The target is a carboxypeptidase regulatory-like domain-containing protein from Pirellulaceae, possibly a single domain of it.

Target sequence: MKLNQSIVSVAMIAALASSSVGCSGRDSTLGQVTGILKLDGEPVPNVSIEFFPIQGRPSLARTNAEGKFVAYYLPNQTGAVAGTHRLEYEFAQAGPDDVKFERPKRRGRKPTSELVMSPSEIEVVAGEDNVFDINLIEQ

Starting minibinder sequence: QEFYYWLRRIIRRWIRRLERKGYDDLAARFRRFLDDADGLENYEEAAQELFDAYVELVDILDQ

Here is the predicted structure of the unmutated complex.
Amino acid sequence: MKLNQSIVSVAMIAALASSSVGCSGRDSTLGQVTGILKLDGEPVPNVSIEFFPIQGRPSLARTNAEGKFVAYYLPNQTGAVAGTHRLEYEFAQAGPDDVKFERPKRRGRKPTSELVMSPSEIEVVAGEDNVFDINLIEQ
Amino acid sequence: QEFYYWLRRIIRRWIRRLERKGYDDLAARFRRFLDDADGLENYEEAAQELFDAYVELVDILDQ
């Protein structure tokens, strides 16, 4: 376990201001968060999703080519703190394995900025695999 | 690494939010931070610093 004392990590312990090193995998206060994002029933790739808890640090996810996401609590640790999370999203620029997806053309008249997430809040249960189907809908 | 560049894009979006709200001095600080992080050779270290900056940005703008 341990980042194998990548000695740099040890040297930064004081800078982390955590009295204990926050090692991945042993913090049962995190729940794993995965799911799929859809618009009109179609998976939506390359969307950044931000999970803002009432207390604690946020987690981040990005949907892949199949619209699936995994939330990251730290760059190399998946998960999110337990509790209610408010969700926000934004279409991200395409990456190496992204499809070209900007705005849904079948909606034509309106940019995606008028779409909202449903649900707009989720509940994360610590120590569990939390799976969510999230939809972008017009208000 | 891909995670690092993805995180840079998210942070730039939040910096633009700061600018739209008129927090230009704060936004400039985070832009300088991004430039400094881009100079790090260790992507794990850089990504951690970016994630910490992201958390700070969210806390500032979390309404």

All structures and binding effects described here are computational predictions, not laboratory measurements.

## Mutant 1: Tyr54Phe

Tyr54, in the binder's third helix, hydrogen-bonds to target Glu50 and rests against target Pro58 and Leu60. Replacing it with phenylalanine is predicted to be deleterious, and the starting sequence remains the working design. The mutant cannot be placed reliably on the target. Phenylalanine keeps the ring but lacks the hydroxyl, which suggests that Glu50 needs a polar partner here.

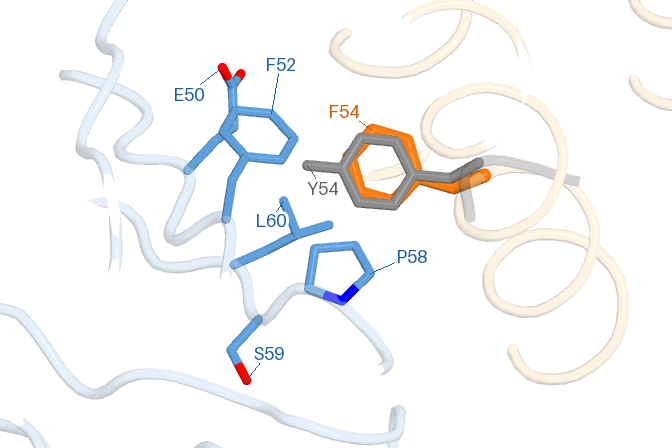
Tyr54Phe near target Glu50, Pro58 and Leu60, with the old side chain gray, the new one orange and target residues blue. The close-ups each come from a single predicted structure, whose polar contacts are dashed; some don't hold up in repeat predictions, and the text doesn't count them.

## Mutant 2: Trp6Glu and Arg9Gln

Both swaps fall in the binder's first helix. Trp6 hydrogen-bonds to target Ser48 and covers target Leu60, Ala61 and Arg62, while Arg9 only grazes target Ala92 and Gln93. The modelled interaction gets weaker, and the pair is dropped. No dependable complex emerges. Exchanging a broad indole ring for a small charged group is the likelier cause, although the two effects are not separated.

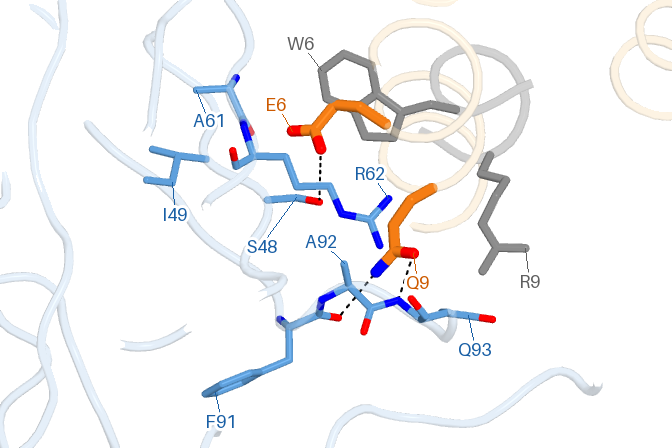
Trp6Glu and Arg9Gln near target Ser48, Arg62, Ala92 and Gln93.

## Mutant 3: Arg13His and Val58Tyr

Arg13, in the binder's first helix, forms salt bridges with target Glu50 and Glu90. Val58, in the third, sits against target Phe52 and Pro58. The result is a large predicted loss, so neither swap is kept. The binding geometry becomes uncertain. Histidine is shorter than arginine and mostly uncharged, and tyrosine may crowd a space that suits valine; either could be responsible.

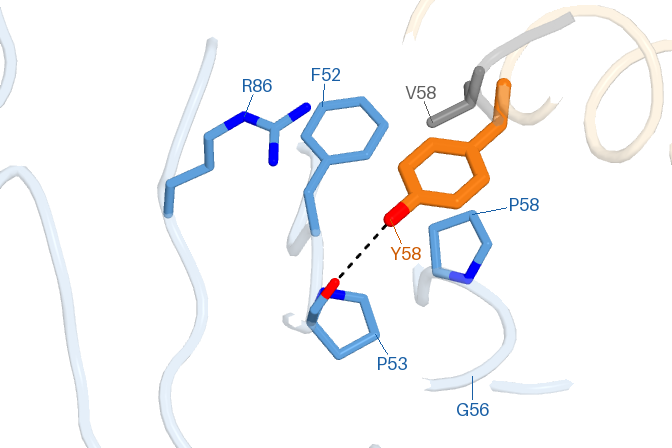
Val58Tyr near target Phe52 and Pro58.

## Mutant 4: Ile10Leu and Trp14Ala

These binder positions lie a turn apart in the first helix. Ile10 contacts target Ser48 and Leu60, and Trp14 lies over target Glu50 and Phe52, donating a hydrogen bond to the glutamate. Together the swaps are predicted to be severely damaging and are discarded. The model finds no convincing placement. Alanine removes both a ring and a donor, which probably outweighs the change of branching at position 10, though neither swap is tested alone.

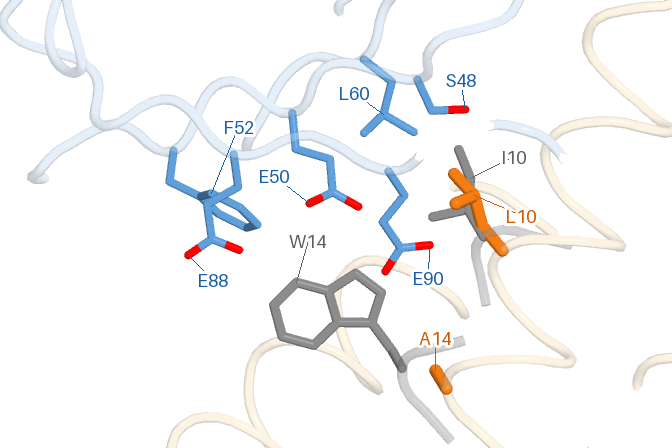
Ile10Leu and Trp14Ala near target Ser48, Glu50, Phe52 and Leu60.

## Mutant 5: Phe3Arg and Ile10Val

Near the start of the binder's first helix, Phe3 leans on Tyr72 and Pro75 in a target loop. Binder Ile10 meets the target strands at Ser48 and Leu60. The predicted effect is negative, leaving the working design unchanged. Without a trustworthy structure, the explanation is tentative: arginine brings charge to a largely nonpolar patch, and the shorter valine may leave a gap.

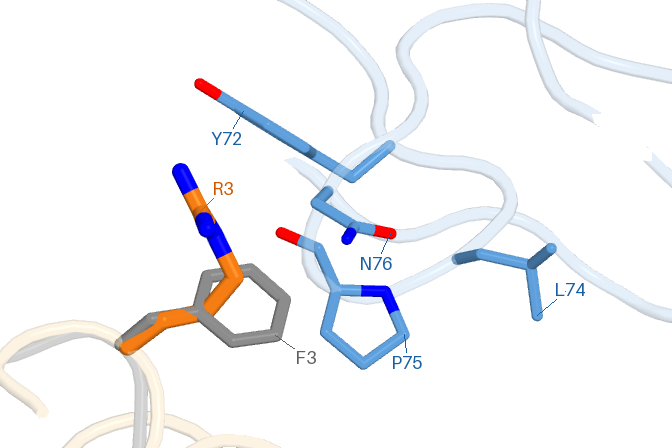
Phe3Arg near target Tyr72 and Pro75, superposed on the earlier design's pose.

## Mutant 6: Tyr54Asp

Aspartate replaces the binder tyrosine that bonds to target Glu50 and covers target Pro58 and Leu60. The modelled interaction gets much weaker, and tyrosine stays. No reliable arrangement is found. Like phenylalanine, aspartate offers Glu50 no donor, but it also removes the ring and brings two negative charges together, which may explain the larger penalty.

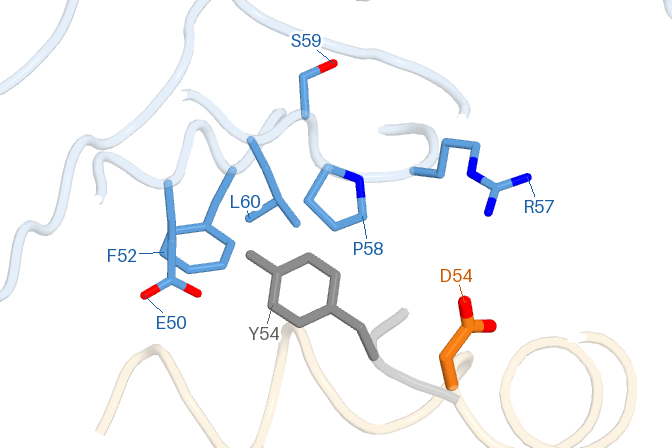
Tyr54Asp near target Glu50, Pro58 and Leu60, superposed on the earlier design's pose.

## Mutant 7: Phe3Met and Asp59Glu

Binder Phe3 contacts target Tyr72 and Pro75, whereas Asp59, late in the binder's third helix, has no lasting target contact. This pair is predicted to be beneficial and enters the working design. Met3 touches the same loop residues, and Glu59 remains unengaged. Flexible methionine may fit the loop better, or glutamate may stabilize the helix more than aspartate does, but the contacts do not explain the gain.

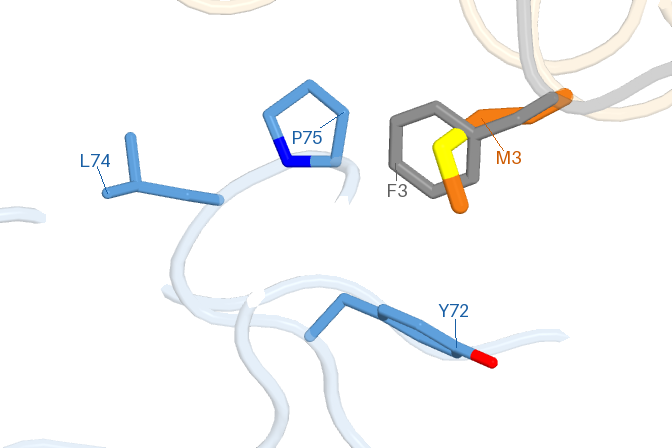
Phe3Met near target Tyr72, Leu74 and Pro75.

## Mutant 8: Trp6Tyr and Arg13Tyr

Binder Trp6 bonds to target Ser48 and spans target Leu60 through Arg62. In the current working design, binder Arg13 pairs with target Glu50, Glu88 and Glu90. Installing both tyrosines gives a large predicted loss, and they are set aside. The binder's position is poorly defined. Tyrosine cannot supply arginine's charge, and at position 6 it changes both ring size and donor placement, so either swap could contribute.

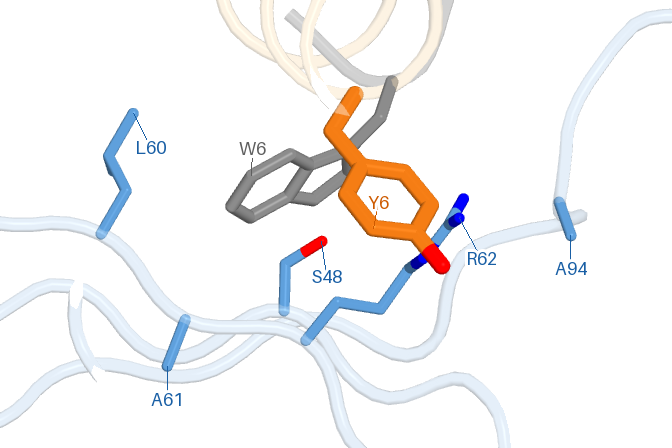
Trp6Tyr near target Ser48, Leu60, Ala61 and Arg62, superposed on the earlier design's pose.

## Mutant 9: Trp6Glu and Phe51Tyr

Binder Trp6 lies across the target strands at Ser48 and Leu60 through Arg62. Phe51, in the binder's third helix, nestles among target Leu60, Tyr73, Leu74 and Pro75. The predicted effect is strongly negative, and the working design stands. Again no credible complex forms. Both mutants carrying Trp6Glu lose ground, which casts suspicion on that swap, but a hydroxyl added at position 51 could also be hard to bury.

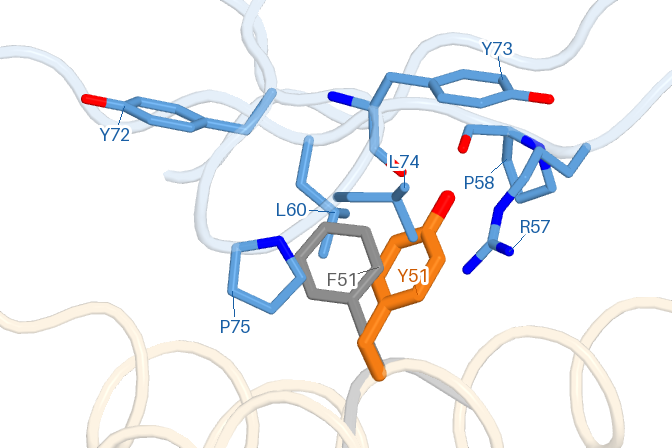
Phe51Tyr near target Leu60, Tyr73, Leu74 and Pro75, superposed on the earlier design's pose.

## Mutant 10: Leu7Arg and Arg16His

In the binder's first helix, Leu7 just brushes target Leu60, and Arg16 has no consistent target partner. The combination is predicted to be highly deleterious and is not retained. Its placement is unresolved, and the sparse original contacts do not account for the loss. Arginine at position 7 might disturb the binder's core or the nonpolar interface nearby, while histidine at 16 removes positive charge from the helix that faces the target's glutamates.

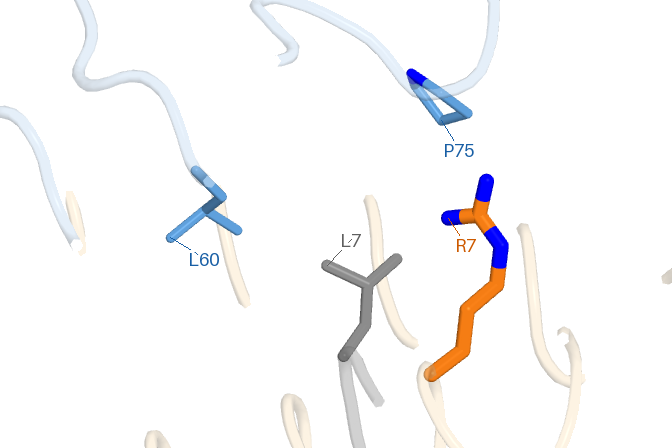
Leu7Arg near target Leu60 and Pro75, superposed on the earlier design's pose.

## Mutant 11: Arg13Tyr

This time the only swap is at binder Arg13, the partner of target Glu50, Glu88 and Glu90. The modelled interaction weakens sharply, so arginine stays. No well-defined complex results, probably because a bulky neutral ring cannot complement the acidic cluster. Since this swap suffices for a large loss, mutant 8 says little about Trp6Tyr.

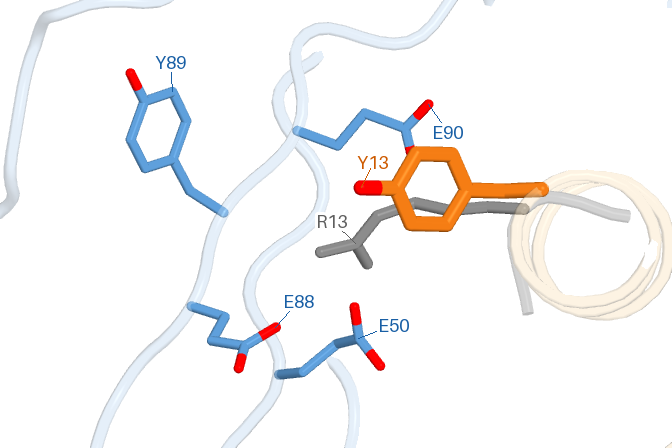
Arg13Tyr near target Glu50, Glu88 and Glu90, superposed on the earlier design's pose.

## Mutant 12: Arg17Lys

Arg17, a turn beyond Arg13 in the binder's first helix, forms a salt bridge with target Glu88. Lysine is predicted to be neutral, and the working design keeps arginine. Lys17 makes no persistent target contact, and binder Arg9 loses touch with target Gln93. The bridge from position 17 therefore seems dispensable, at least while the positive charge remains.

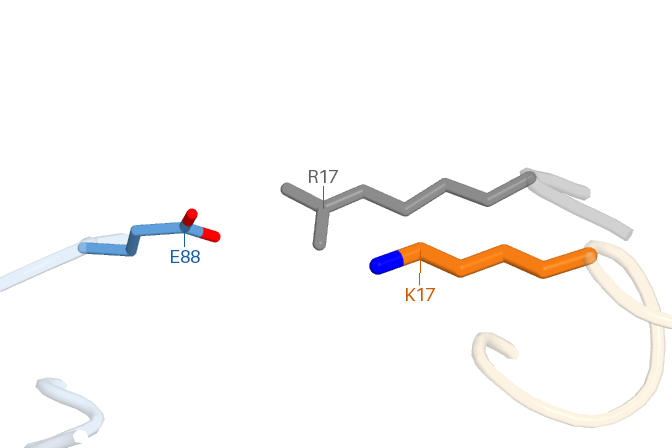
Arg17Lys near target Glu88.

## Mutant 13: Arg13Gln

Glutamine takes the place of binder Arg13, which bridges to target Glu50, Glu88 and Glu90. A predicted loss follows, smaller than with tyrosine, and the swap is rejected. The binder shifts: Gln13 only skims target Glu90 through Gln93, while binder Phe51 gains contact with target Arg57. A slender polar side chain may be easier to accommodate than a ring, but every replacement tried here gives up arginine's full positive charge.

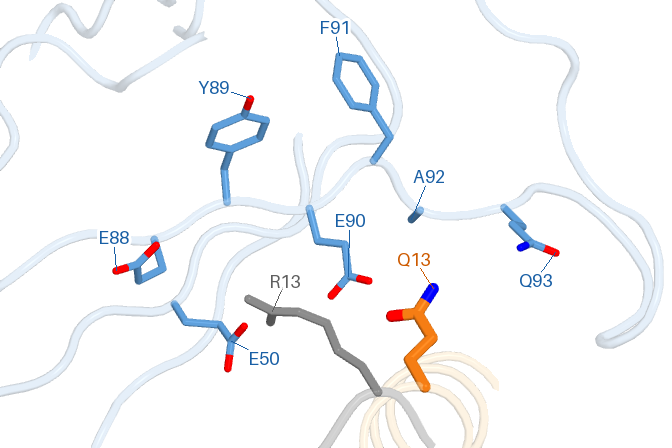
Arg13Gln near target Glu50, Glu88 and Glu90 through Gln93.

## Mutant 14: Tyr54His

Histidine is substituted for binder Tyr54, the residue that bonds to target Glu50 beside target Pro58 and Leu60. The modelled interaction gets stronger, and His54 joins the working design. It preserves the hydrogen bond and the same neighbors, although the binder repositions and its Val55 parts from target Pro58. Histidine and tyrosine both combine a ring with a donor, unlike phenylalanine or aspartate. The smaller ring may allow better seating, but the contacts alone do not show why it is preferred.

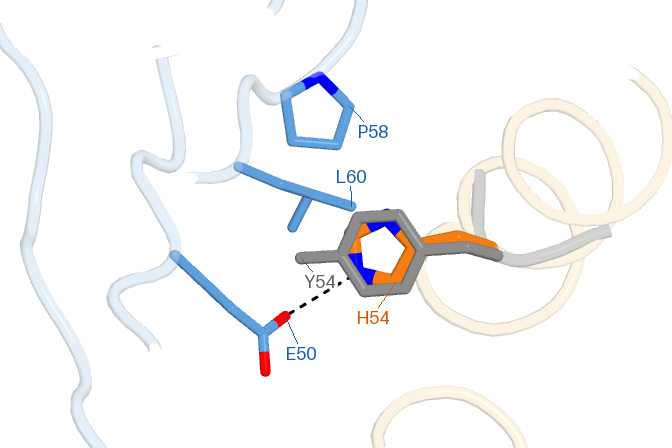
Tyr54His near target Glu50, Pro58 and Leu60, with the two binders superposed.

## Mutant 15: Glu44Asn and Glu49Leu

Both glutamates belong to the binder's third helix. Glu44 lightly touches target Asn76, and Glu49 has no regular target contact. The swaps are predicted to be very damaging and are not carried forward. The model cannot settle on a complex, and direct contacts offer no explanation. Removing these negative charges might alter the binder's helix stability or overall electrostatics.

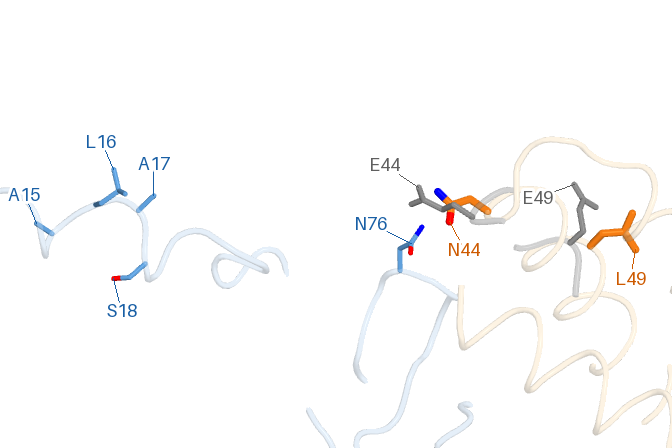
Glu44Asn and Glu49Leu with target Ala15 through Ser18 and Asn76.

## Mutant 16: Ala37Val and Ala47Asn

Ala37, in the binder's second helix, makes no sustained contact with the target, while Ala47, in the third, touches target Pro75. The pair yields a predicted gain and is added to the working design. Asn47 still meets Pro75, and Val37 still lacks a target partner. The binder moves, and its Arg9 loses a hydrogen bond to target Gln93. These contacts leave the gain unexplained; altered packing within the binder or a closer fit to the loop is possible, and neither swap can be credited alone.

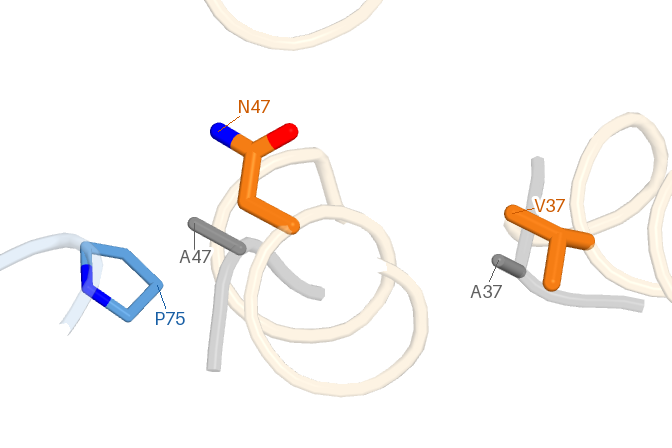
Ala37Val and Ala47Asn, shown with target Pro75.

## Mutant 17: Arg9Gly and His54Lys

Binder Arg9 rests on target Ala92, and binder His54 bonds to target Glu50 while contacting target Pro58 and Leu60. The predicted effect is strongly negative, so both original residues stay. Gly9 has no stable contact. Lys54 forms a salt bridge with Glu50 but loses the nonpolar contacts. As the binder shifts, its Ile10 leaves target Leu60 and its Arg13 loses the bridges to target Glu50 and Glu88. Lysine may compete with Arg13 without replacing the ring, and glycine may loosen the first helix.

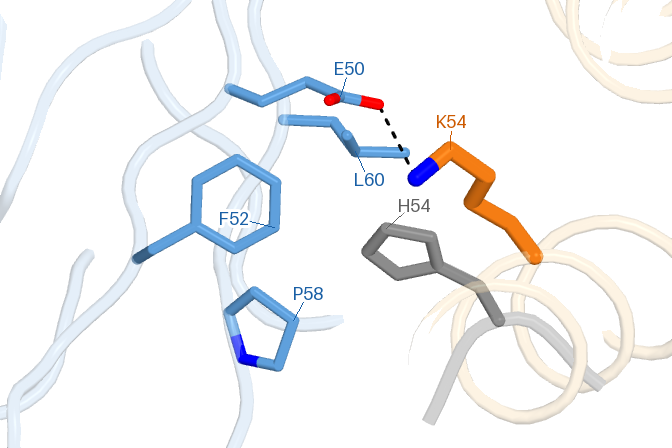
His54Lys near target Glu50, Phe52, Pro58 and Leu60.

## Final design and target preferences

The best design overall is mutant 16, carrying Phe3Met, Ala37Val, Ala47Asn, Tyr54His and Asp59Glu. Its interface is modelled with confidence, and it shows a large predicted gain over the start.

Final sequence: QEMYYWLRRIIRRWIRRLERKGYDDLAARFRRFLDDVDGLENYEEANQELFDAHVELVEILDQ

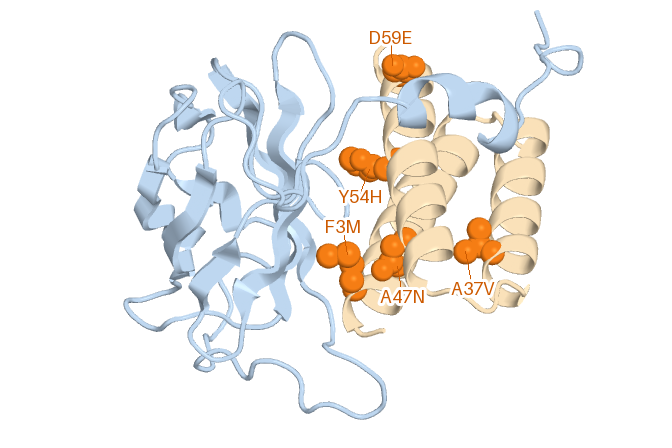
The final complex, with the target pale blue, the binder pale orange and side chains that differ from the start as orange spheres.

The predictions favor a binder that satisfies the target's Glu50, Glu88 and Glu90 while covering the adjacent nonpolar surface. The clearest preferences are arginine at binder position 13, long and positive, and a ring with a hydrogen-bond donor at 54, where histidine surpasses tyrosine. Binder Arg16 and Arg17 add salt bridges to target Glu90 and Glu88 in the final model, with lysine predicted to be tolerated at 17.

Evidence from paired swaps is less specific, but favors keeping binder Trp6 and Trp14, which combine broad rings with hydrogen bonds to target Ser48 and Glu50. It also supports nonpolar binder side chains elsewhere: Ile10 and Phe51 at target Leu60, Val58 at target Phe52, and Met3 at target Tyr72 and Pro75. Untested final contacts include binder Glu2 and Asp52 with target Arg62 and Arg57, binder Phe30 and Phe33 with target Val10, and binder Glu56 with target Ile13.

The predictions argue against neutral replacements at binder position 13, an acid or a ring without a donor at 54, and trading surface coverage for a new salt bridge. They also discourage treating lightly engaged binder positions as free to change, since the paired swaps at 7 and 16 and at 44 and 49 each bring a large predicted loss.